The target is thioredoxin from Bacteriovoracaceae.

Target sequence: MSSKIVTEKNISEVLNQYEIVILDFWASWCEPCKIFGPIFDTVAKKHPDIFFGKVNTETEHLLASDFNIRSIPTLVILKQKTIILEQSGSIPEYLLNKIVGEARNIDVDSLDKEND

Starting minibinder sequence: NRAARTALAYKLVAEIIAEGGEGRIPTLPEIYKSERKLKRSGKYSDEEIDEIVEIMLEERKRLLAQQ

Backbone model:
Amino acid sequence: MSSKIVTEKNISEVLNQYEIVILDFWASWCEPCKIFGPIFDTVAKKHPDIFFGKVNTETEHLLASDFNIRSIPTLVILKQKTIILEQSGSIPEYLLNKIVGEARNIDVDSLDKEND
Amino acid sequence: NRAARTALAYKLVAEIIAEGGEGRIPTLPEIYKSERKLKRSGKYSDEEIDEIVEIMLEERKRLLAQQ
Repeated sequence: MSSKIVTEKNISEVLNQYEIVILDFWASWCEPCKIFGPIFDTVAKKHPDIFFGKVNTETEHLLASDFNIRSIPTLVILKQKTIILEQSGSIPEYLLNKIVGEARNIDVDSLDKEND
Repeated sequence: NRAARTALAYKLVAEIIAEGGEGRIPTLPEIYKSERKLKRSGKYSDEEIDEIVEIMLEERKRLLAQQ
């Protein structure tokens, strides 16, 4: 499954349906986003159990604000509705694959214990 | 005990607003952090937590509509 569009209207449903959700915050004027978008799509096809979503910051101002997006492209990974990783800038495919693998291994409950 | 859960939802929203500054609208990450805390507390069933979170999300929508 390739990447999907994420908006304010569908993000709650997405987060309820998928254990891991990965978001690519982008804009049409952003040259590095044009490089990263296809990489994101390629990796998405390899992980059908993970939701890969693209958030257009030009129209989704609230989502960009909610996630404190200060530069684009920015990758945000949520596991069990918890942000576990944020990565600014375009990254190569091999690194994105590695990051996805790390996300699968992160124990969200251990993060909560540290912050409680 | 629907009334208690509604009151809790509004209390959690108010706590988020107070912590982040006046006039703020709770972010989705903040609301879902509250959900995880409710789950870890062990005090509520999954159905009760779903109801509390839904009320919080609806209040967020209401606050957004006022802007």

Every structure here is a prediction, and every binding outcome is inferred from those structures rather than measured.

What happens when the binder takes Y32L and R60K? Y32, in helix 2, hydrogen-bonds to target S12 and lies against target L15 and K81. R60, in helix 3, forms salt bridges with target E8 and D66 and touches target L62.

Predicted binding is much stronger, and this mutant becomes the best design so far. L32 still meets L15 and K81, and K60 keeps L62 and D66, so the links to S12 and E8 appear dispensable. Leucine may fit the nonpolar surface more neatly, but either replacement could be responsible.

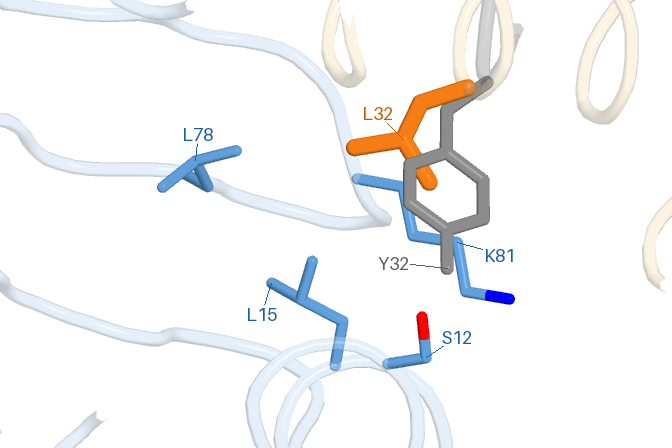
Y32L is shown with the old side chain gray, the new one orange, and target S12, L15, L78 and K81 blue. These views use one predicted model apiece and draw its polar contacts as dashes; some don't hold up in repeat predictions, and the text doesn't count them.

What about L32M and K60R, where the leucine rests on target L15 and K81, and the lysine touches target L62 and pairs with target D66?

The modelled interaction gets much weaker, and the binder cannot be placed reliably. Arginine was compatible with the starting complex, so suspicion falls on the longer, more flexible methionine, though it is not tested alone.

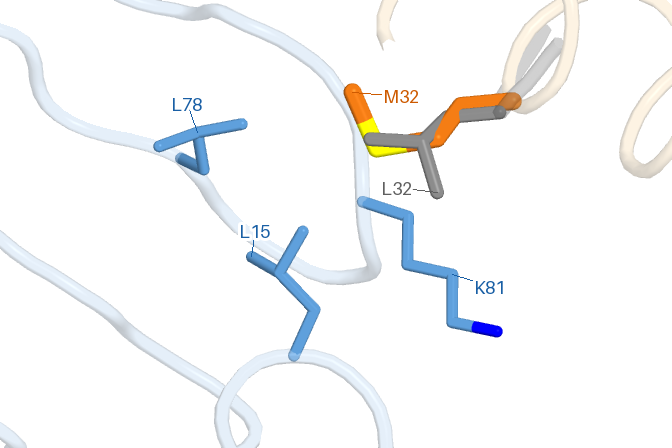
L32M is shown with target L15, L78 and K81.

How do E35R and K39L fare beside target K81, which forms a salt bridge with binder E35 and lies near the like charge of binder K39?

Predicted binding is about the same, and neither is kept. R35 hydrogen-bonds to the backbone of target Q80 but brings a positive charge near K81, while L39 has no lasting contact. Binder L28 gains target F67, and binder L32 loses target L15. Gains and losses may simply cancel.

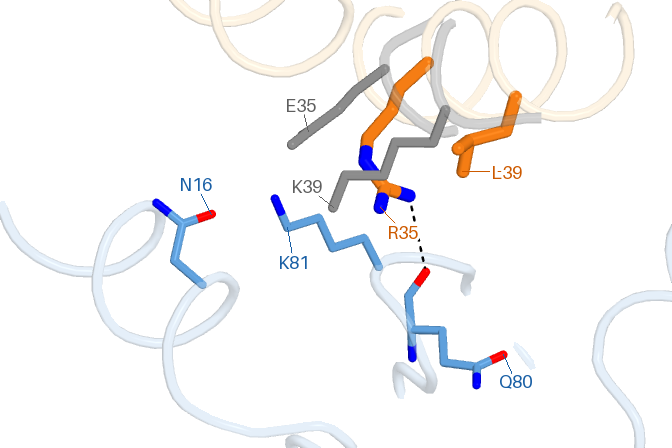
E35R and K39L appear with target N16, Q80 and K81.

What do L28V and P29S do in helix 2? L28 touches target I11 and D66 and makes a backbone hydrogen bond to the latter, while P29 sits against target D66, F67 and I83.

The pair is computed to be highly unfavorable, leaving no trustworthy binding arrangement. Valine has less reach than leucine, and serine lacks proline's rigid nonpolar ring, so the mutant probably covers this hydrophobic patch poorly.

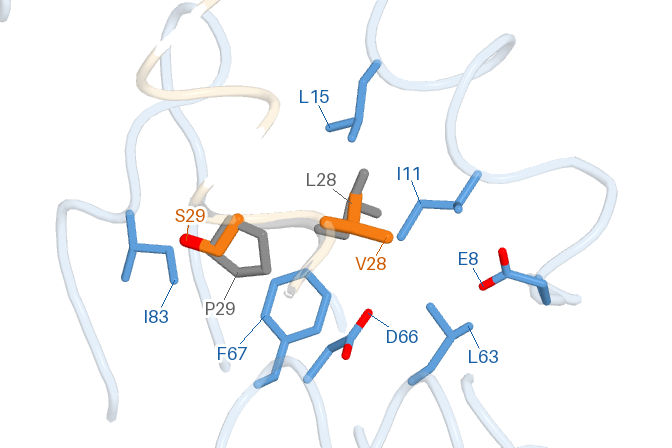
L28V and P29S are overlaid on the earlier pose, with target E8, I11, L15, L63, D66, F67 and I83.

What follows from L32D and R40K, given that L32 contacts target L15 and K81, and R40 forms salt bridges with target D112 and D116?

Predicted binding is far weaker. The binder sits differently, and neither new residue holds a contact. The cost of burying aspartate's charge against L15 is a plausible cause, although the shorter lysine may contribute.

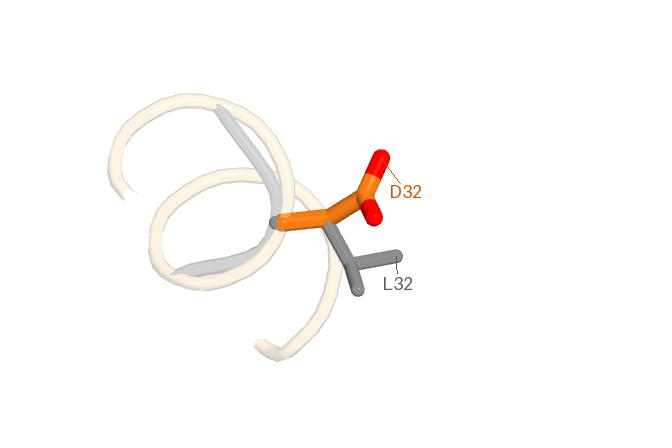
L32D is shown with the old binder laid onto the new pose and no target residue near enough to draw.

How does the binder respond to R36M and K60H? R36 hydrogen-bonds to target T82 and pairs with target D112, while K60 meets target L62 and D66.

The modelled interaction becomes much weaker, and the binder's placement is uncertain. Both replacements give up a positive charge facing an aspartate, and losing salt bridges on two helices at once may be too costly.

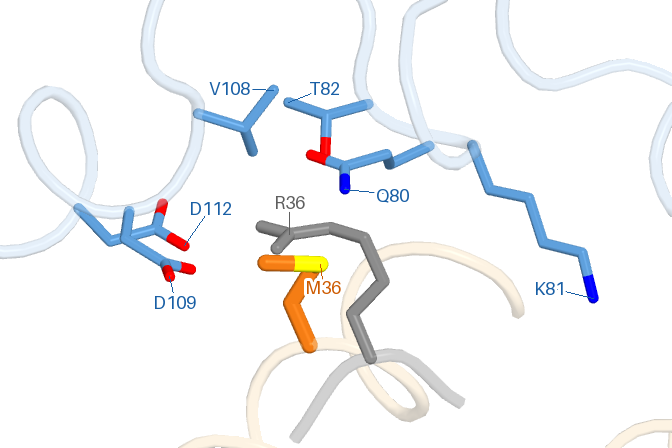
R36M is drawn with target Q80, K81, T82, V108, D109 and D112.

What comes of K37Y and K39H, where K37 only grazes target D116 and K39 lies near target K81?

This mutant is computed to be unfavorable. Neither new ring stays in touch with the target. Relieving the repulsion with K81 might have been expected to help, so the contacts do not readily explain the result.

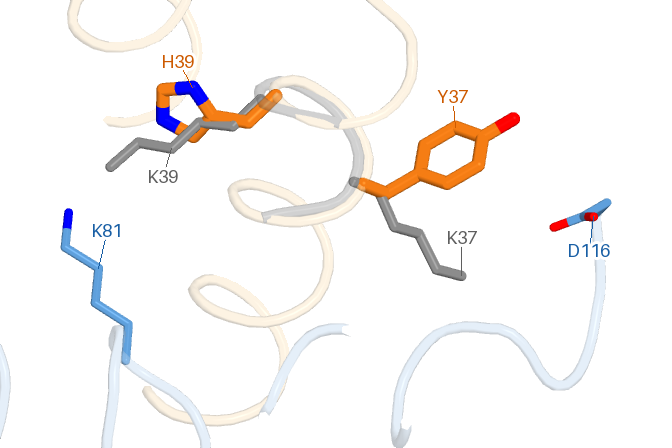
K37Y and K39H are shown with target K81 and D116.

What if helix 3 takes L57M and L64K, at leucines that respectively brush target S12 and lean on target L62?

Predicted binding is weaker. M57 still just reaches S12, but K64 loses L62. The missing leucine-to-leucine contact is the likelier cause, since a charged lysine is a poorer partner for a nonpolar side chain.

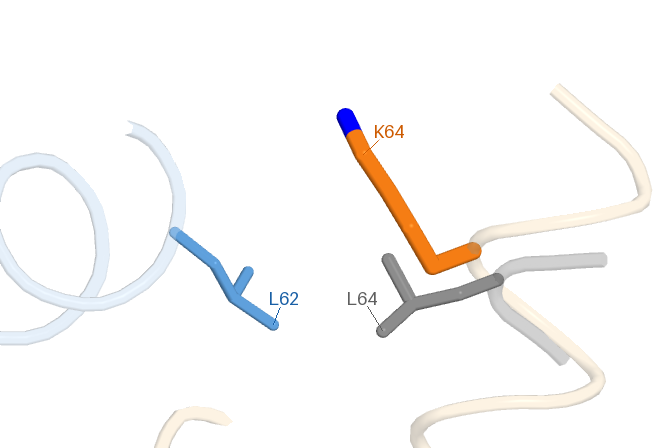
L64K appears beside target L62.

What is the effect of T27N and E54K? T27, in a loop, rests against target D66, whereas E54, in helix 3, has no regular partner on the target.

The modelled interaction gets weaker, even though N27 keeps that contact and adds a hydrogen bond to the D66 backbone. K54 remains out of contact. The cause is unclear, but an extra hydrogen bond evidently guarantees no gain.

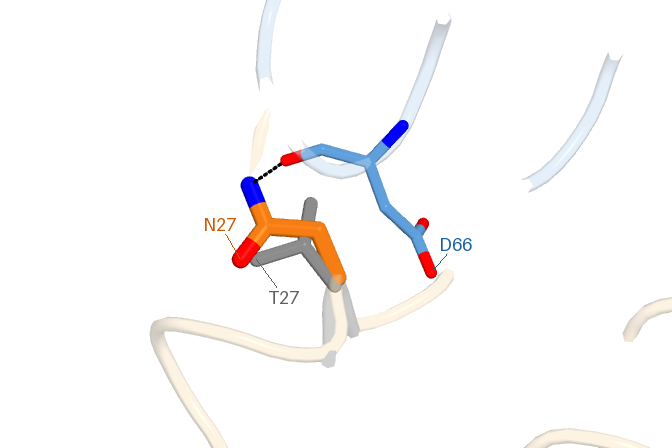
T27N is drawn with target D66.

What about Y10K in helix 1 and D50N in helix 3, where neither original residue consistently touches the target?

Predicted binding is stronger, and both join the best design so far. K10 and N50 also stay off the interface, so direct contacts give no explanation. Both make the binder more positive, which might suit the acidic residues around the site.

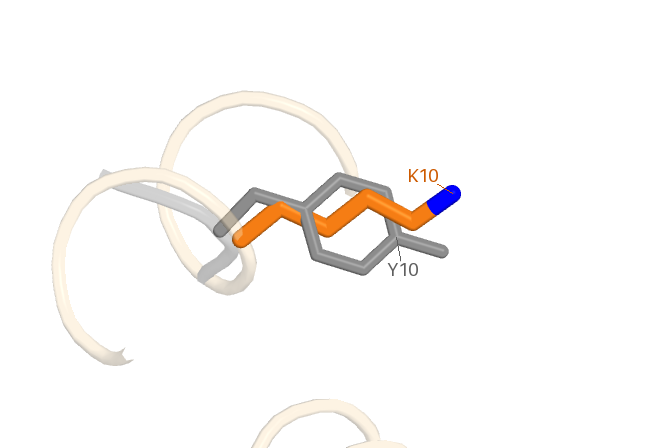
Y10K is shown with no target residue close enough to draw.

How do R36Q and R40H fare, when R36 now forms a salt bridge with target D112 and R40 lies against that same aspartate?

Predicted binding is essentially unchanged, and the arginines stay. Q36 only skims target Q80, K81 and T82, and H40 just reaches target D109. The arginine contacts may be worth less than they appear, perhaps because water competes well for charged groups.

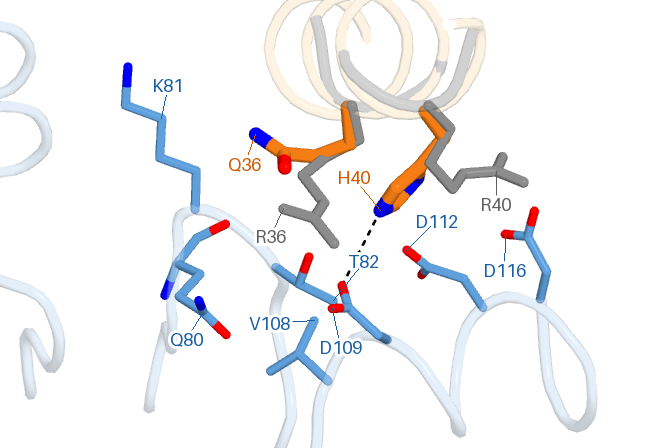
R36Q and R40H appear with target Q80, K81, T82, V108, D109, D112 and D116.

What happens with L28V and P29N? L28 touches target I11 and bonds through its backbone to target D66, and P29 covers target D66, F67 and I83.

The modelled interaction gets far weaker, with no dependable placement of the binder. As with serine earlier, a polar residue at 29 beside a shortened 28 probably suits the nonpolar patch badly, though their effects cannot be separated.

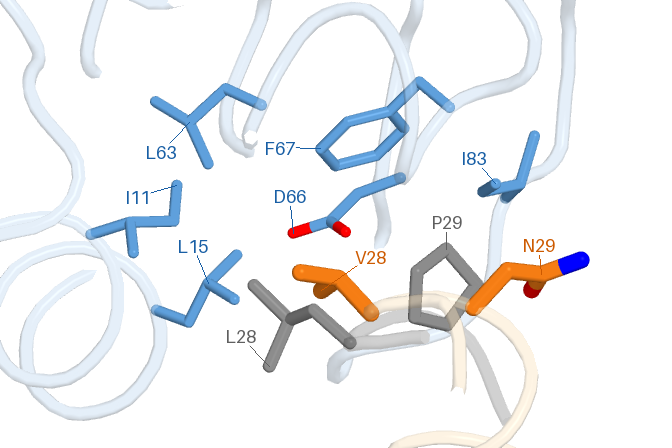
L28V and P29N are shown with target I11, L15, L63, D66, F67 and I83.

What do R24Y in the loop and E30D in helix 2 do, at positions with no lasting target contact?

The pair is computed to be favorable and is carried into the best design so far. Neither Y24 nor D30 engages the target, so the reason is uncertain. They flank binder residues 27 to 29 and might help shape that contacting stretch.

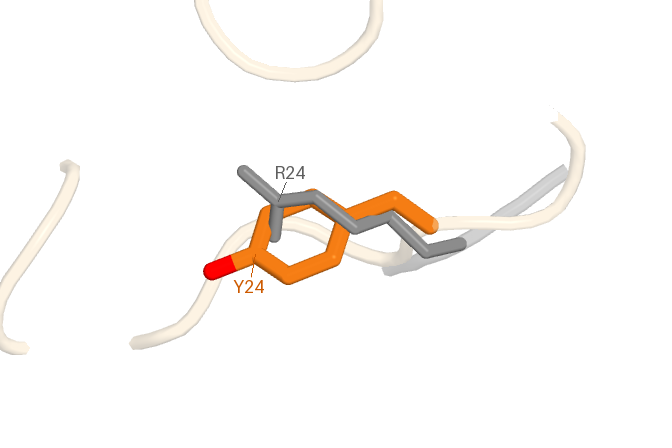
R24Y is shown without target residues, none being close enough.

What follows from T27F and L28K? T27 touches target D66, while L28 now lies against target I11 and F67 and keeps its backbone bond to D66.

Predicted binding is much weaker, and no reliable complex emerges. Lysine may put its charge against the hydrophobic patch, and the bulky phenylalanine could also crowd the loop.

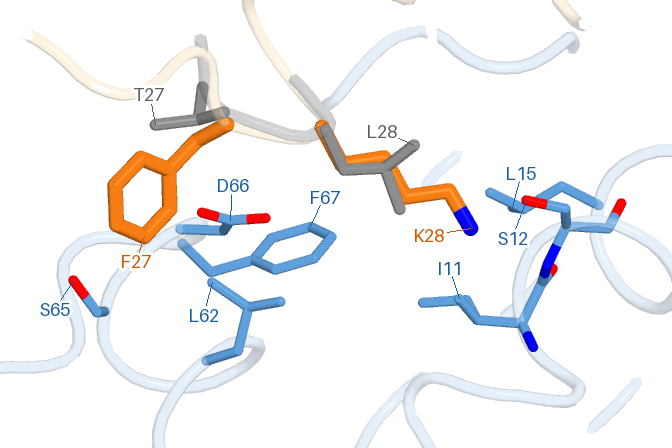
L28K and T27F are overlaid on the earlier pose, with target I11, S12, L15, L62, S65, D66 and F67.

How about E35D and R36Y? E35 pairs with target K81, and R36 now hydrogen-bonds to target T82, touches target V108 and forms salt bridges with target D109 and D112.

The modelled interaction gets weaker. D35 keeps its salt bridge, while Y36 touches V108 and hydrogen-bonds to D109. Binder R40 stops resting on D112, and binder L28 adds contact with target D66. A rigid, neutral ring may fit this acidic region poorly, although the earlier glutamine mutant argues against charge as the whole story.

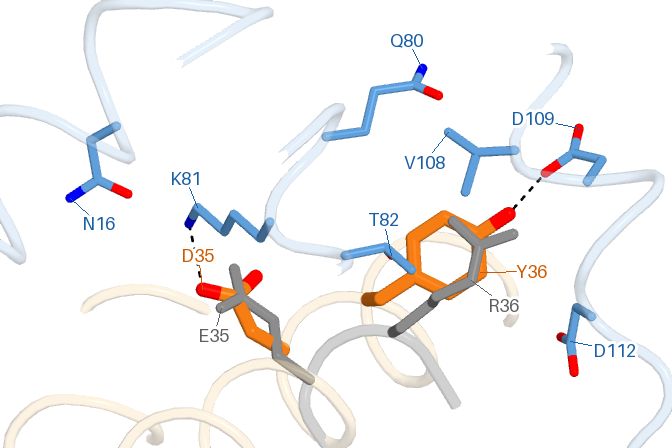
R36Y and E35D are drawn with target N16, Q80, K81, T82, V108, D109 and D112.

What comes of L28R and L57A, where L28 sits on target I11 and F67, and L57 grazes target S12?

This mutant is computed to be unfavorable. R28 keeps I11 and the backbone bond to target D66, and gains a salt bridge with target E8 and a hydrogen bond to S12. It loses F67, however, and A57 falls out of contact. The new polar links probably do not repay the lost nonpolar contact.

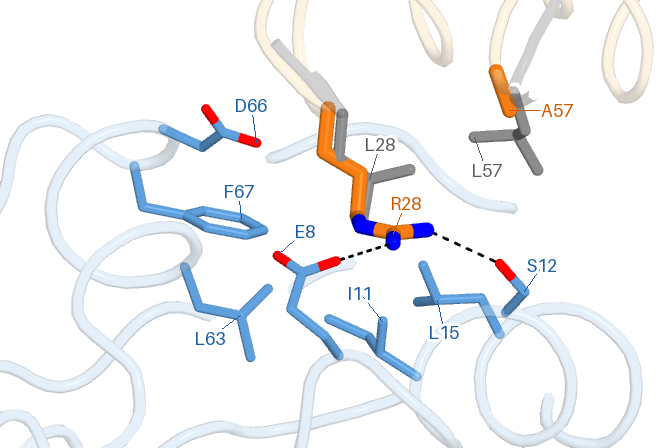
L28R and L57A appear with target E8, I11, S12, L15, L63, D66 and F67.

What if the binder takes L28A and P29V, replacing the leucine on target I11 and F67 and the proline on target D66, F67 and I83?

Predicted binding is far weaker. V29 still reaches F67 and I83, but A28 contacts only D66, keeping the backbone bond. Alanine seems too short to cover the patch, and losing proline's rigidity may add to the cost.

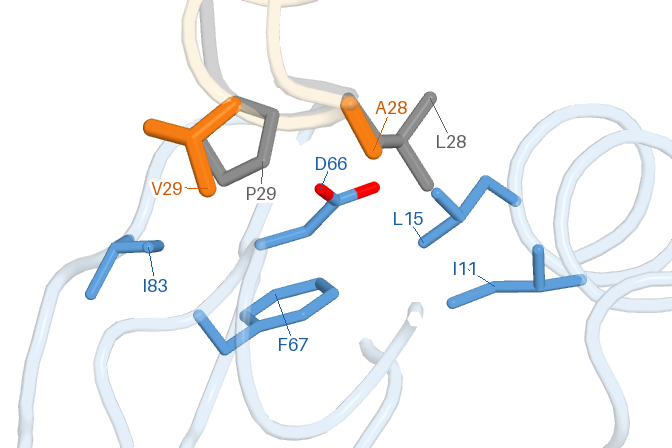
P29V and L28A are shown with target I11, L15, D66, F67 and I83.

How does L28A fare together with N50D? The leucine touches target I11 and F67, while N50 lies off the interface.

The modelled interaction again gets much weaker. A28 holds on to target D66 but loses both hydrophobic partners. With P29 intact this time, the case for leucine's importance grows, though N50D also undoes half of an earlier favorable pair.

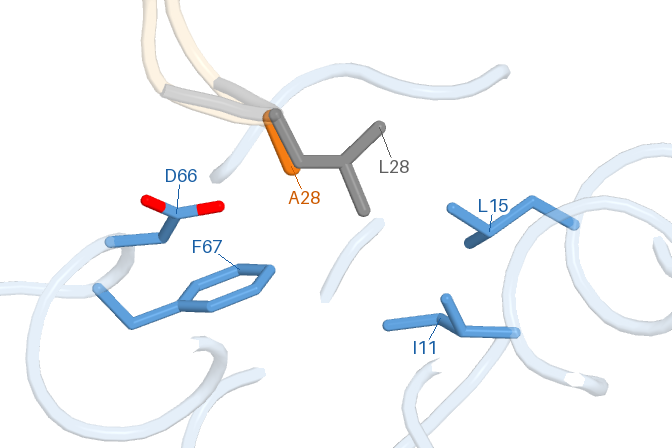
L28A is drawn with target I11, L15, D66 and F67.

What do R36M and L64Y do, where R36 engages target T82, V108, D109 and D112, and L64 leans on target L62?

Predicted binding is weaker. Y64 keeps L62, but M36 trades all of arginine's partners for target K81. Binder R40 no longer rests on D112, while binder L28 adds contact with target D66. Methionine probably suits this polar region less well than arginine or glutamine, though tyrosine's bulk may also matter.

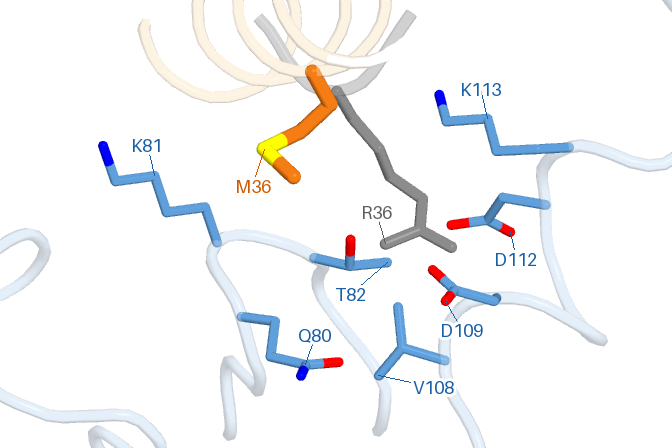
R36M appears with target Q80, K81, T82, V108, D109, D112 and K113.

Which design comes out best overall?

It carries Y10K, R24Y, E30D, Y32L, D50N and R60K. Its interface is modelled with confidence, and its predicted binding is much stronger than that of the starting design.

Its sequence: NRAARTALAKKLVAEIIAEGGEGYIPTLPDILKSERKLKRSGKYSDEEINEIVEIMLEEKKRLLAQQ

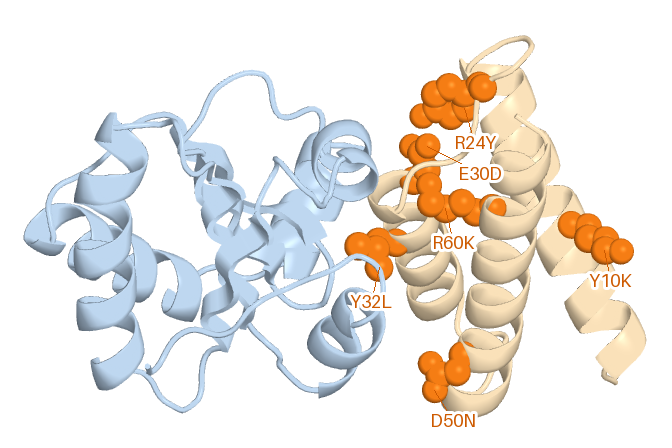
The whole final complex has the target pale blue, the binder pale orange, and side chains that differ from the start as orange spheres.

What does this target want from a binder?

The predictions favor a nonpolar center: binder L28 on target I11 and F67 with a backbone bond to target D66, binder P29 on target F67 and I83, and binder L32 on target L15 and K81. Around it they favor complementary charges, with binder K60 at target D66 and binder E35 at target K81, plus a nonpolar L64 against target L62. Binder R36 and R40 suit the target's acidic D109, D112 and D116, although glutamine and histidine together do about as well.

The predictions disfavor mutants that shorten or charge position 28, replace the proline at 29, put methionine or aspartate at 32, or put methionine or tyrosine at 36. Because the replacements come in pairs, each of these preferences is an inference. Added polar bonds do not appear to make up for lost hydrophobic contact, while positions outside the interface can still improve predicted binding.